Target, a predicted acetyltransferase from Actinomyces: MFADMDGTSTEHLREATAAWVEAALASAEHRIVVVEVDGDVVSCAMARLEHGAPAPSCPSGTSAVIFTVVTRRHARGRGYARRCLEALLEWAADRADRADLQASDQGASLYASLGFAPAAYRSMRRPLDG

Starting binder, a nanobody numbered sequentially along its chain: QVQLQESGGGLVQAGGSLRLSCAASGTIDRILLMGWYRQAPGKEREFVAAIVGSSLTVYADSVKGRFTISRDNAKNTVYLQMNSLKPEDTAVYYCAVLLKDRRGVLNEPYWGQGTQVTVSS

Computed backbone of the complex, before any changes:
């Protein structure tokens, strides 16, 4: 979803940056990795730990949720998103039993090459009204 | 390893201007982000503005067009020019700095002590 955004717009990068600034300043349970070229942030990936009940696919109950992966359009195809994700997965390996993300079509082949596979169960959502 | 010193707060009438500054010292060679947050009495701390890398600026919607963030890289100092101030801008303003390591991994943020901005009507 966020990875599906057209990366050619400076406004889209600014909005993604605002979101990850808040995450970066929150708590130690977040991890943020960037690639910077000549003072310009060209790629960013973010994860957080989520703690739940133990399950067969996640015995500790702790998973790493990757919720932001973005690369500027002019910087795509150079392995920057992969570098960010590899660093996140290294961080997660000592802290969680599973890493989760929602894959865009644009990112699906990258995630598959890093060992992600479709979840066993489908995601379902219900809006909650006040 | 990083020390932050905010200055420039004070009391000002609505419609007025203030300029905040925050100087970073210590182990500052890998600063990725410098920015400002604020906290009003009884409210959560909220984002105001930040500079990421050398020139990418980001603003909260509530301050766009009124506040301008800038950075003097030689002094490792960030500035927040606040124009057209409103009573709802009254808060303690905190400077925040994020460092990254050589792999691009960000560390926990460093926070300043805060500087009070009071806007009277």
């Amino acid at each position: 979803m966020f990875a599906d955004m057209d990366g050619t717009s400076t406004e889209h990068l600014r909005e993604a940056t605002a979101a990850w600034v808040e995450a970066a300043l929150a708590s130690a349970e977040h991890r943020i990795v960037v690639v910077e070229v000549d003072g310009d942030v060209v790629s960013c990936a973010m994860a957080r730990l989520e703690h739940g009940a133990p399950a067969p696919s996640c015995p500790s109950g702790t998973s790493a949720v990757i919720f932001t992966v973005v690369t500027r359009r002019h910087a795509r195809g150079r392995g920057y998103a992969r570098r960010c994700l590899e660093a996140l997965l290294e961080w997660a390996a000592d802290r969680a039993d599973r890493a989760d993300l929602q894959a865009s079509d644009q990112g699906a082949s990258l995630y598959a090459s890093l060992g992600f596979a479709p979840a066993a169960y489908r995601s379902m959502r219900r809006p909650l009204d006040g | 390893q990083v020390q932050l010193q905010e200055s420039g707060g004070g009391l000002v009438q609505a419609g007025g201007s203030l300029r905040l500054s925050c100087a970073a010292s210590g182990t500052i060679d890998r600063i990725l982000l410098m920015g400002w947050y604020r906290q009003a009495p009884g409210k959560e701390r909220e984002f105001v503005a930040a500079i990421v890398g050398s020139s990418l600026t980001v603003y909260a919607d509530s301050v766009k067009g009124r506040f301008t963030i800038s950075r003097d890289n030689a002094k490792n100092t960030v500035y927040l020019q606040m124009n057209s101030l409103k009573p709802e801008d009254t808060a303690v303003y905190y400077c925040a700095v994020l460092l990254k390591d050589r792999r691009g991994v960000l560390n926990e943020p460093y926070w300043g002590q805060g500087t009070q901005v009071t806007v009277s009507s």

The site combined a target helix bearing Val21 and Leu25, a neighbouring strand running through Ile32, Val34 and Glu36, and a loop at Gly39. The starting nanobody laid its CDR3 along the strand, with Gly104 and Leu106 making backbone hydrogen bonds, while its Lys100 and Arg103 formed salt bridges to the target's Glu36 and Glu90. Its CDR2 reached the loop, and its framework residues Tyr37 and Trp111 rested against the helix. Every structure and binding outcome here came from a computer model, and nothing was measured in the laboratory.

The first variant, A96W+N107S, changed two CDR3 residues that had no lasting contact with the target. Predicted binding was much stronger, and this became the current lead. Neither new side chain touched the target steadily, but the pose shifted: the binder's Lys100 gained contact with target Val34, and its Trp111 left target Leu25. The contacts did not explain so large a gain, though either mutation may have altered how CDR3 sat.

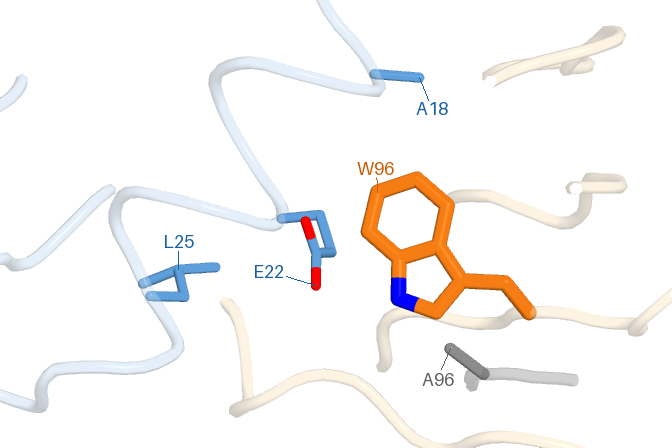
A96W near target Ala18, Glu22 and Leu25, with the old side chain gray, the new one orange and target residues blue. Each close-up shows one of several predicted models, with close polar atoms joined by dashes; a bond that most other predictions lack is treated as absent in the text.

L56R+G104Y replaced Leu56 in CDR2, which no longer held a target contact, and Gly104, whose backbone bonded to target Val34. The variant was far less likely to bind, by the model, which could not place it with confidence. Glycine allows close approach and unusual backbone angles, so tyrosine may have obstructed the strand pairing, although Arg56 could also have contributed.

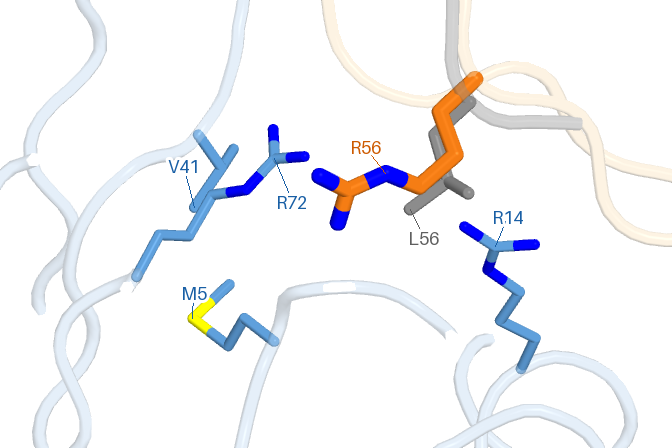
L56R with target Met5, Arg14, Val41 and Arg72, the variant laid onto the earlier pose.

R30K+E108D made two charge-preserving mutations. Arg30 in CDR1 had leaned on target Glu36 and formed a salt bridge with it, while Glu108 in CDR3 had no steady partner. The result was a predicted loss. Lys30 kept the bridge without the packing, and Asp108 only grazed target Ala24 and Ser27. The binder's Ser54 also lost its hold on target Gly39, and its Leu98 left target Leu25. Arginine's broad, flat tip may have supported this region better than lysine could.

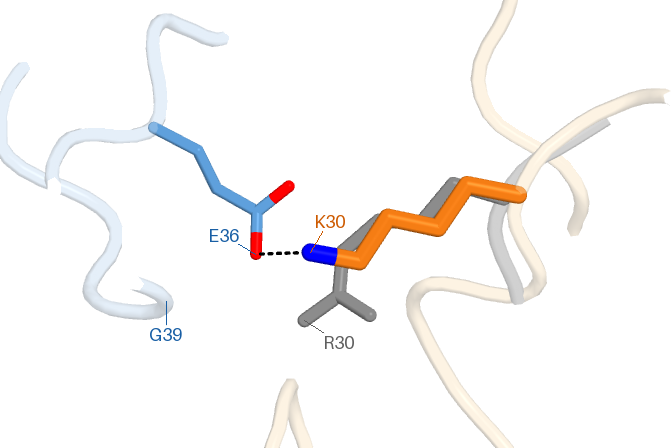
R30K with target Glu36 and Gly39.

S55R+G104W altered Ser55 in CDR2, which brushed target Asp40, and the strand-pairing Gly104. It was predicted to bind more weakly than the current lead. In a different pose, Trp104 lay against target Arg14 and Val34 without the backbone bond, and Arg55 pressed against target Arg72. The new packing apparently did not make up for the lost hydrogen bond and the meeting of two positive charges.

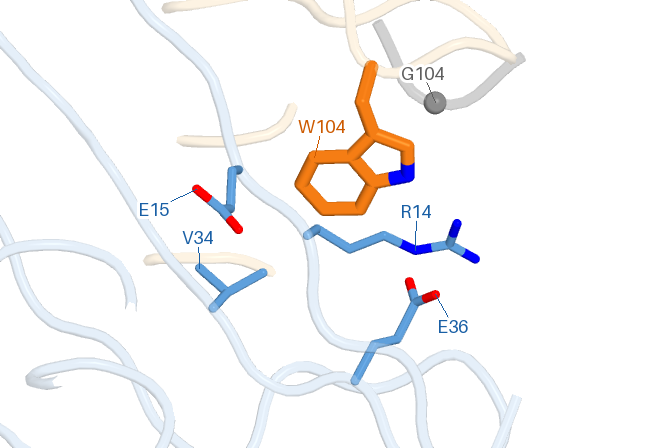
G104W with target Arg14, Glu15, Val34 and Glu36, the old binder laid onto the new pose.

In L32Y+K100N, both original residues had touched target Glu36. Leu32 in CDR1 also contacted target Val41, and Lys100 supplied a salt bridge and lay across target Val34. Predicted binding fell sharply, and no reliable pose emerged. Asparagine is too short and lacks the charge to do lysine's job, while tyrosine may have crowded the space leucine filled.

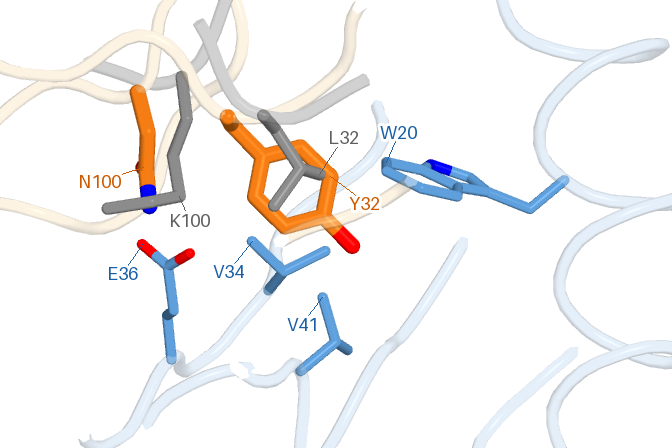
L32Y+K100N with target Trp20, Val34, Glu36 and Val41.

A50K+G53R put long, positive side chains into CDR2, where Ala50 had no steady target contact and Gly53 lightly touched target Glu36 and Gly39. The model judged it much less likely to bind and found no convincing placement. Nearby acidic residues did not make positive charge sufficient, perhaps because these small positions had no room for it.

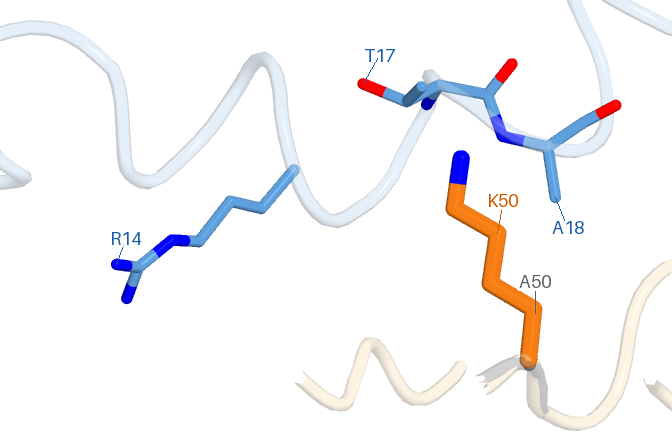
A50K with target Arg14, Thr17 and Ala18, the variant laid onto the earlier pose.

S107Y+E108Y introduced aromatic rings at adjacent CDR3 positions that had made no stable target contact. A large predicted loss followed. The nanobody docked differently, with Tyr107 against target Val21 and Tyr108 just reaching target Ala24. The added bulk, directly after the binder's strand-pairing Leu106, may have been incompatible with the earlier arrangement.

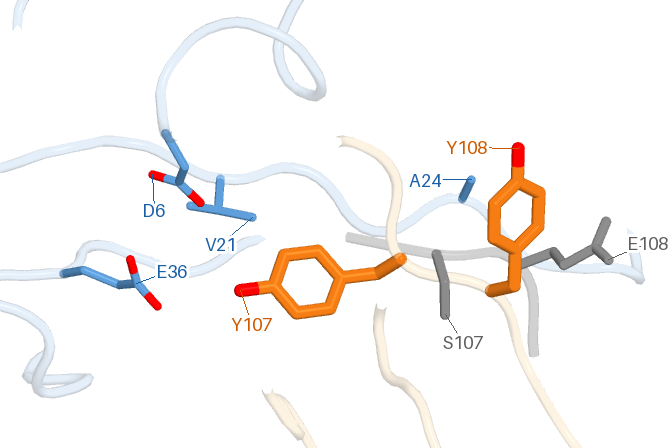
S107Y+E108Y with target Asp6, Val21, Ala24 and Glu36, the old binder laid onto the new pose.

L32E+R103K replaced Leu32, which lay against target Glu36 and Val41, and Arg103, which rested on target Ala87 and bridged to target Glu90. Predicted binding was far weaker, with no trustworthy pose. Glu32 would have brought a negative charge beside target Glu36, a plausible source of repulsion. Lysine kept the charge at position 103 but offered less reach and fewer hydrogen bond donors.

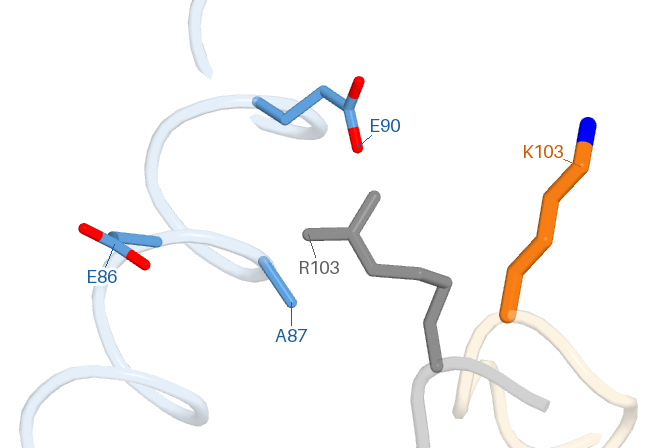
R103K with target Glu86, Ala87 and Glu90, the variant laid onto the earlier pose.

R30E+L32K reversed the charge of Arg30, a salt bridge partner of target Glu36, and put a positive charge in place of Leu32, which touched target Glu36 and Val41. This variant was much less likely to bind, by the model, and its position was uncertain. Glu30 probably turned an attraction into a repulsion, and a lysine two residues along did not compensate.

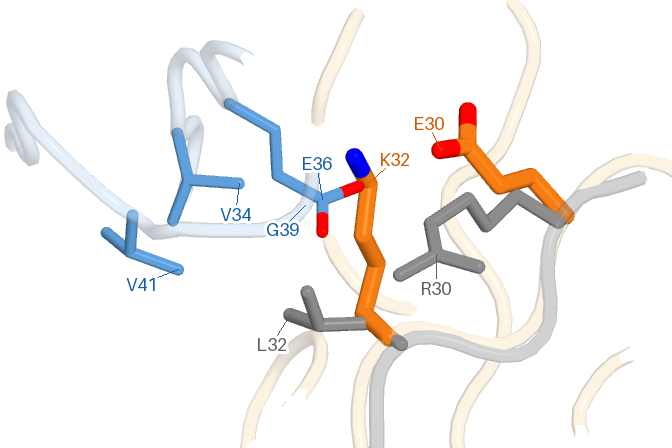
R30E+L32K with target Val34, Glu36, Gly39 and Val41, the variant laid onto the earlier pose.

S54R+E108D changed Ser54 in CDR2, which had hydrogen bonded to target Gly39 and Asp40, along with Glu108, which had no regular contact. It was predicted to bind more tightly and became the current lead, carrying A96W+N107S with it. Arg54 kept the backbone bond and packing with Gly39, added a hydrogen bond to the backbone of target Asp38, and formed a salt bridge with Asp40. Asp108 only skimmed target Leu25. The framework gained contacts too, with Tyr37 meeting target Glu22 and both Phe47 and Asp61 meeting target Glu15. A long, positive hydrogen bond donor suits this acidic loop, making Arg54 the likelier cause, though neither mutation was tried alone.

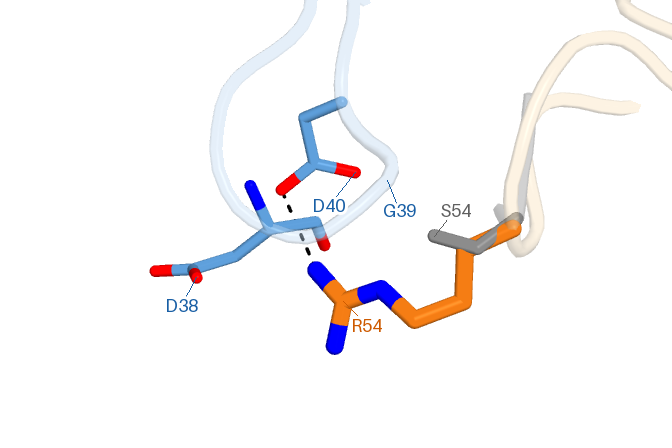
S54R with target Asp38, Gly39 and Asp40.

L32S+R54E exchanged Leu32, now touching only target Glu36, and Arg54, which held the target loop from Asp38 to Asp40. Predicted binding dropped far below that of the new lead, and the model settled on no dependable pose. Glutamate would have faced two aspartates, while serine removed most of leucine's packing surface.

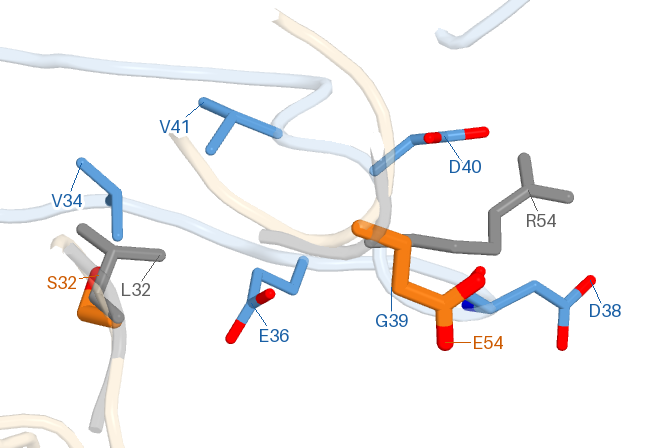
L32S+R54E with target Val34, Glu36, Asp38, Gly39, Asp40 and Val41, the variant laid onto the earlier pose.

R103K+G104R changed the binder's link to target Ala87 and Glu90 and its backbone bond to target Val34. The predicted loss was large. The nanobody took another pose, in which neither new residue kept a target contact. Extra positive charge in CDR3 seemed no substitute for an arginine placed next to a glycine.

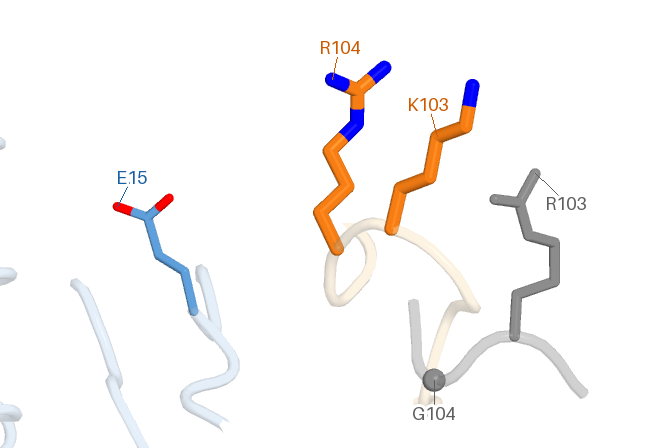
R103K+G104R with target Glu15, the old binder laid onto the new pose.

Y59N+L106W replaced Tyr59 in CDR2, which grazed target Glu15, and Leu106, which sat against target Leu25 and Ile32 and bonded to the Ile32 backbone. The variant was predicted to bind far more weakly. In the resulting new pose, Asn59 had no steady partner, and Trp106 lay on target Val34 without the backbone bond. Tryptophan was perhaps the wrong size and shape for the hydrophobic patch between helix and strand.

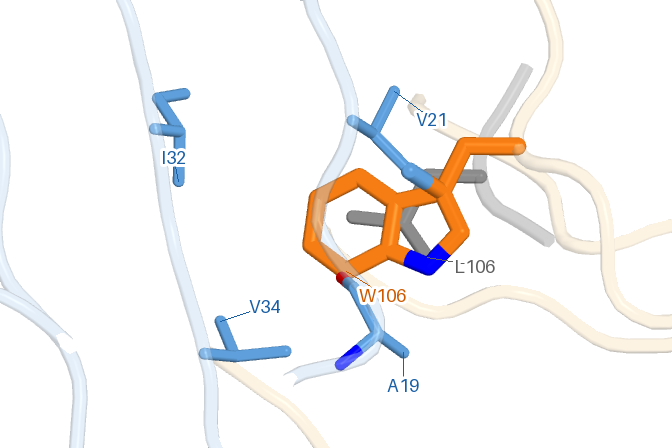
L106W with target Ala19, Val21, Ile32 and Val34, the old binder laid onto the new pose.

R30V+L56F altered Arg30, salt-bridged to target Glu36, and Leu56, which lacked a lasting contact. Predicted binding was much weaker. Val30 scarcely reached Glu36, while Phe56 settled against target Leu13, Arg14 and Thr17. The pose shifted, giving the binder's Leu32, Leu33 and Tyr37 new hydrophobic contacts, but Tyr37 left target Glu22 and Phe47 left target Glu15 and Ala18. The added nonpolar contact apparently could not offset these losses and the missing bridge.

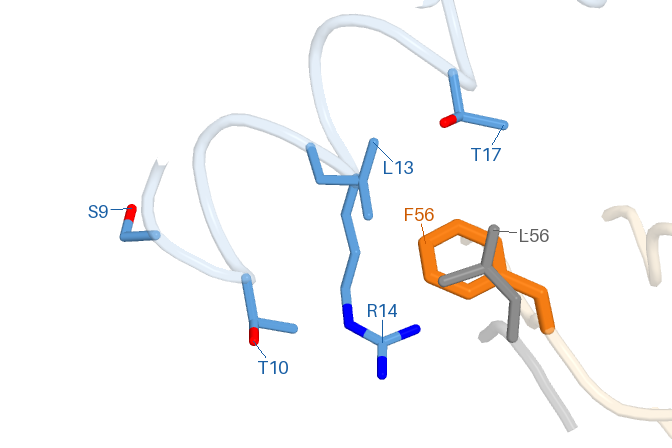
L56F with target Ser9, Thr10, Leu13, Arg14 and Thr17.

R103G+S107Q removed the side chain that reached target Ala87 and Glu90 and lengthened Ser107, which brushed target Leu25. By the model, binding became far less likely. The pose changed, and neither new residue engaged the target. Losing the salt bridge plausibly freed this part of CDR3, although a cost from glutamine could not be excluded.

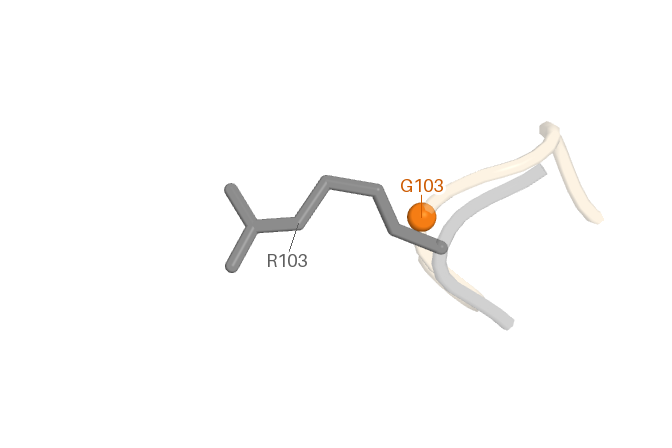
R103G, with the old binder laid onto the new pose and no target residue close enough to draw.

R103G+G104E paired the same removal of Arg103 with a glutamate at Gly104, the backbone partner of target Val34. It brought a large predicted loss, and the complex could not be modelled with confidence. The pair moved CDR3 toward negative charge against an acidic surface, and the new side chain may also have hindered strand pairing.

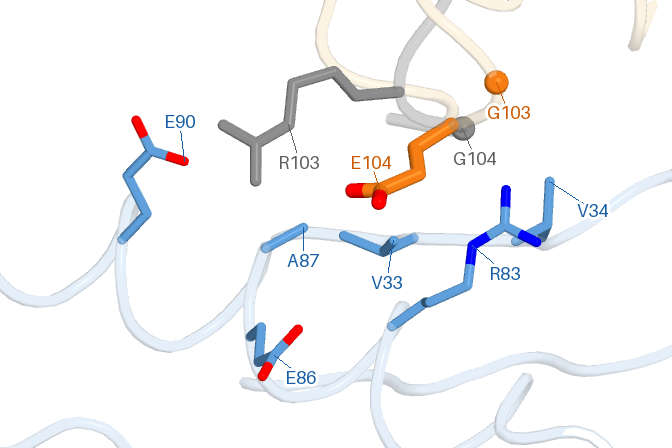
R103G+G104E with target Val33, Val34, Arg83, Glu86, Ala87 and Glu90.

L56T+L106M changed two leucines, Leu56 with no steady partner and Leu106 against target Leu25 and Ile32. Predicted binding weakened greatly. Thr56 only brushed target Asp40, and Met106 kept its packing and backbone bond with Ile32 but lost Leu25. The binder's Val58, Asp61 and Pro109 also lost contacts with target Arg14, Glu15 and Glu22, respectively. Leucine's branched shape may have held helix and strand together better, though Thr56 could have shared responsibility.

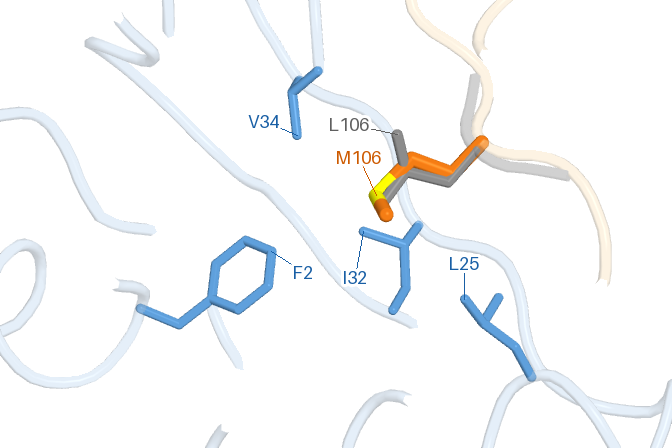
L106M with target Phe2, Leu25, Ile32 and Val34.

The best design overall carried S54R+A96W+N107S+E108D. It was predicted to bind far more tightly than the starting nanobody, with a confidently modelled interface in which its Trp96 now rested against target Glu22.

Its sequence: QVQLQESGGGLVQAGGSLRLSCAASGTIDRILLMGWYRQAPGKEREFVAAIVGRSLTVYADSVKGRFTISRDNAKNTVYLQMNSLKPEDTAVYYCWVLLKDRRGVLSDPYWGQGTQVTVSS

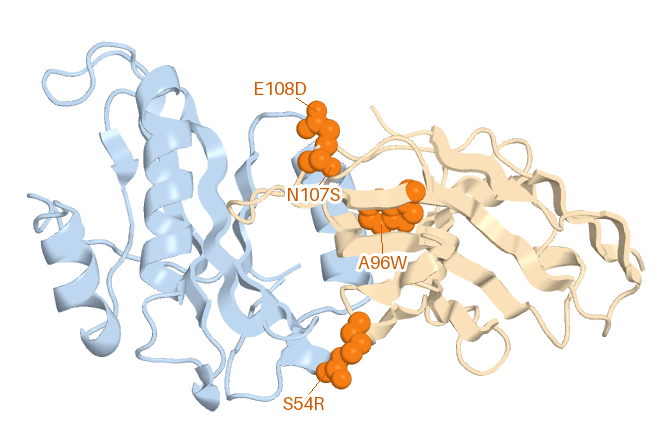
The final complex, with the target pale blue, the binder pale orange and side chains that differ from the start shown as orange spheres.

For this target, the predictions favored a CDR3 paired with the strand, with Gly104 bonded to target Val34 and Leu106 bonded to target Ile32 while also touching target Leu25. Around that core they favored well-placed positive side chains: Arg30 and Lys100 at target Glu36, Arg54 at the Asp38 to Asp40 loop, and Arg103 at target Glu90. Leu32 supplied compact packing beside the strand, while the binder's Tyr37, Phe47, Trp96, Leu98, Pro109 and Trp111 covered the helix with aromatic and aliphatic surface.

The predictions disfavored any tested side chain at binder position 104, negative charge facing the target's acidic residues, lysine in place of a bridging arginine, and replacements for Leu32 or Leu106. Added bulk or positive charge was not enough in itself, and variants that changed the seemingly idle Leu56 also fared poorly. Because all mutations came in pairs, these single-position preferences remain inferences, best supported where several variants agreed, as at positions 32, 103 and 104.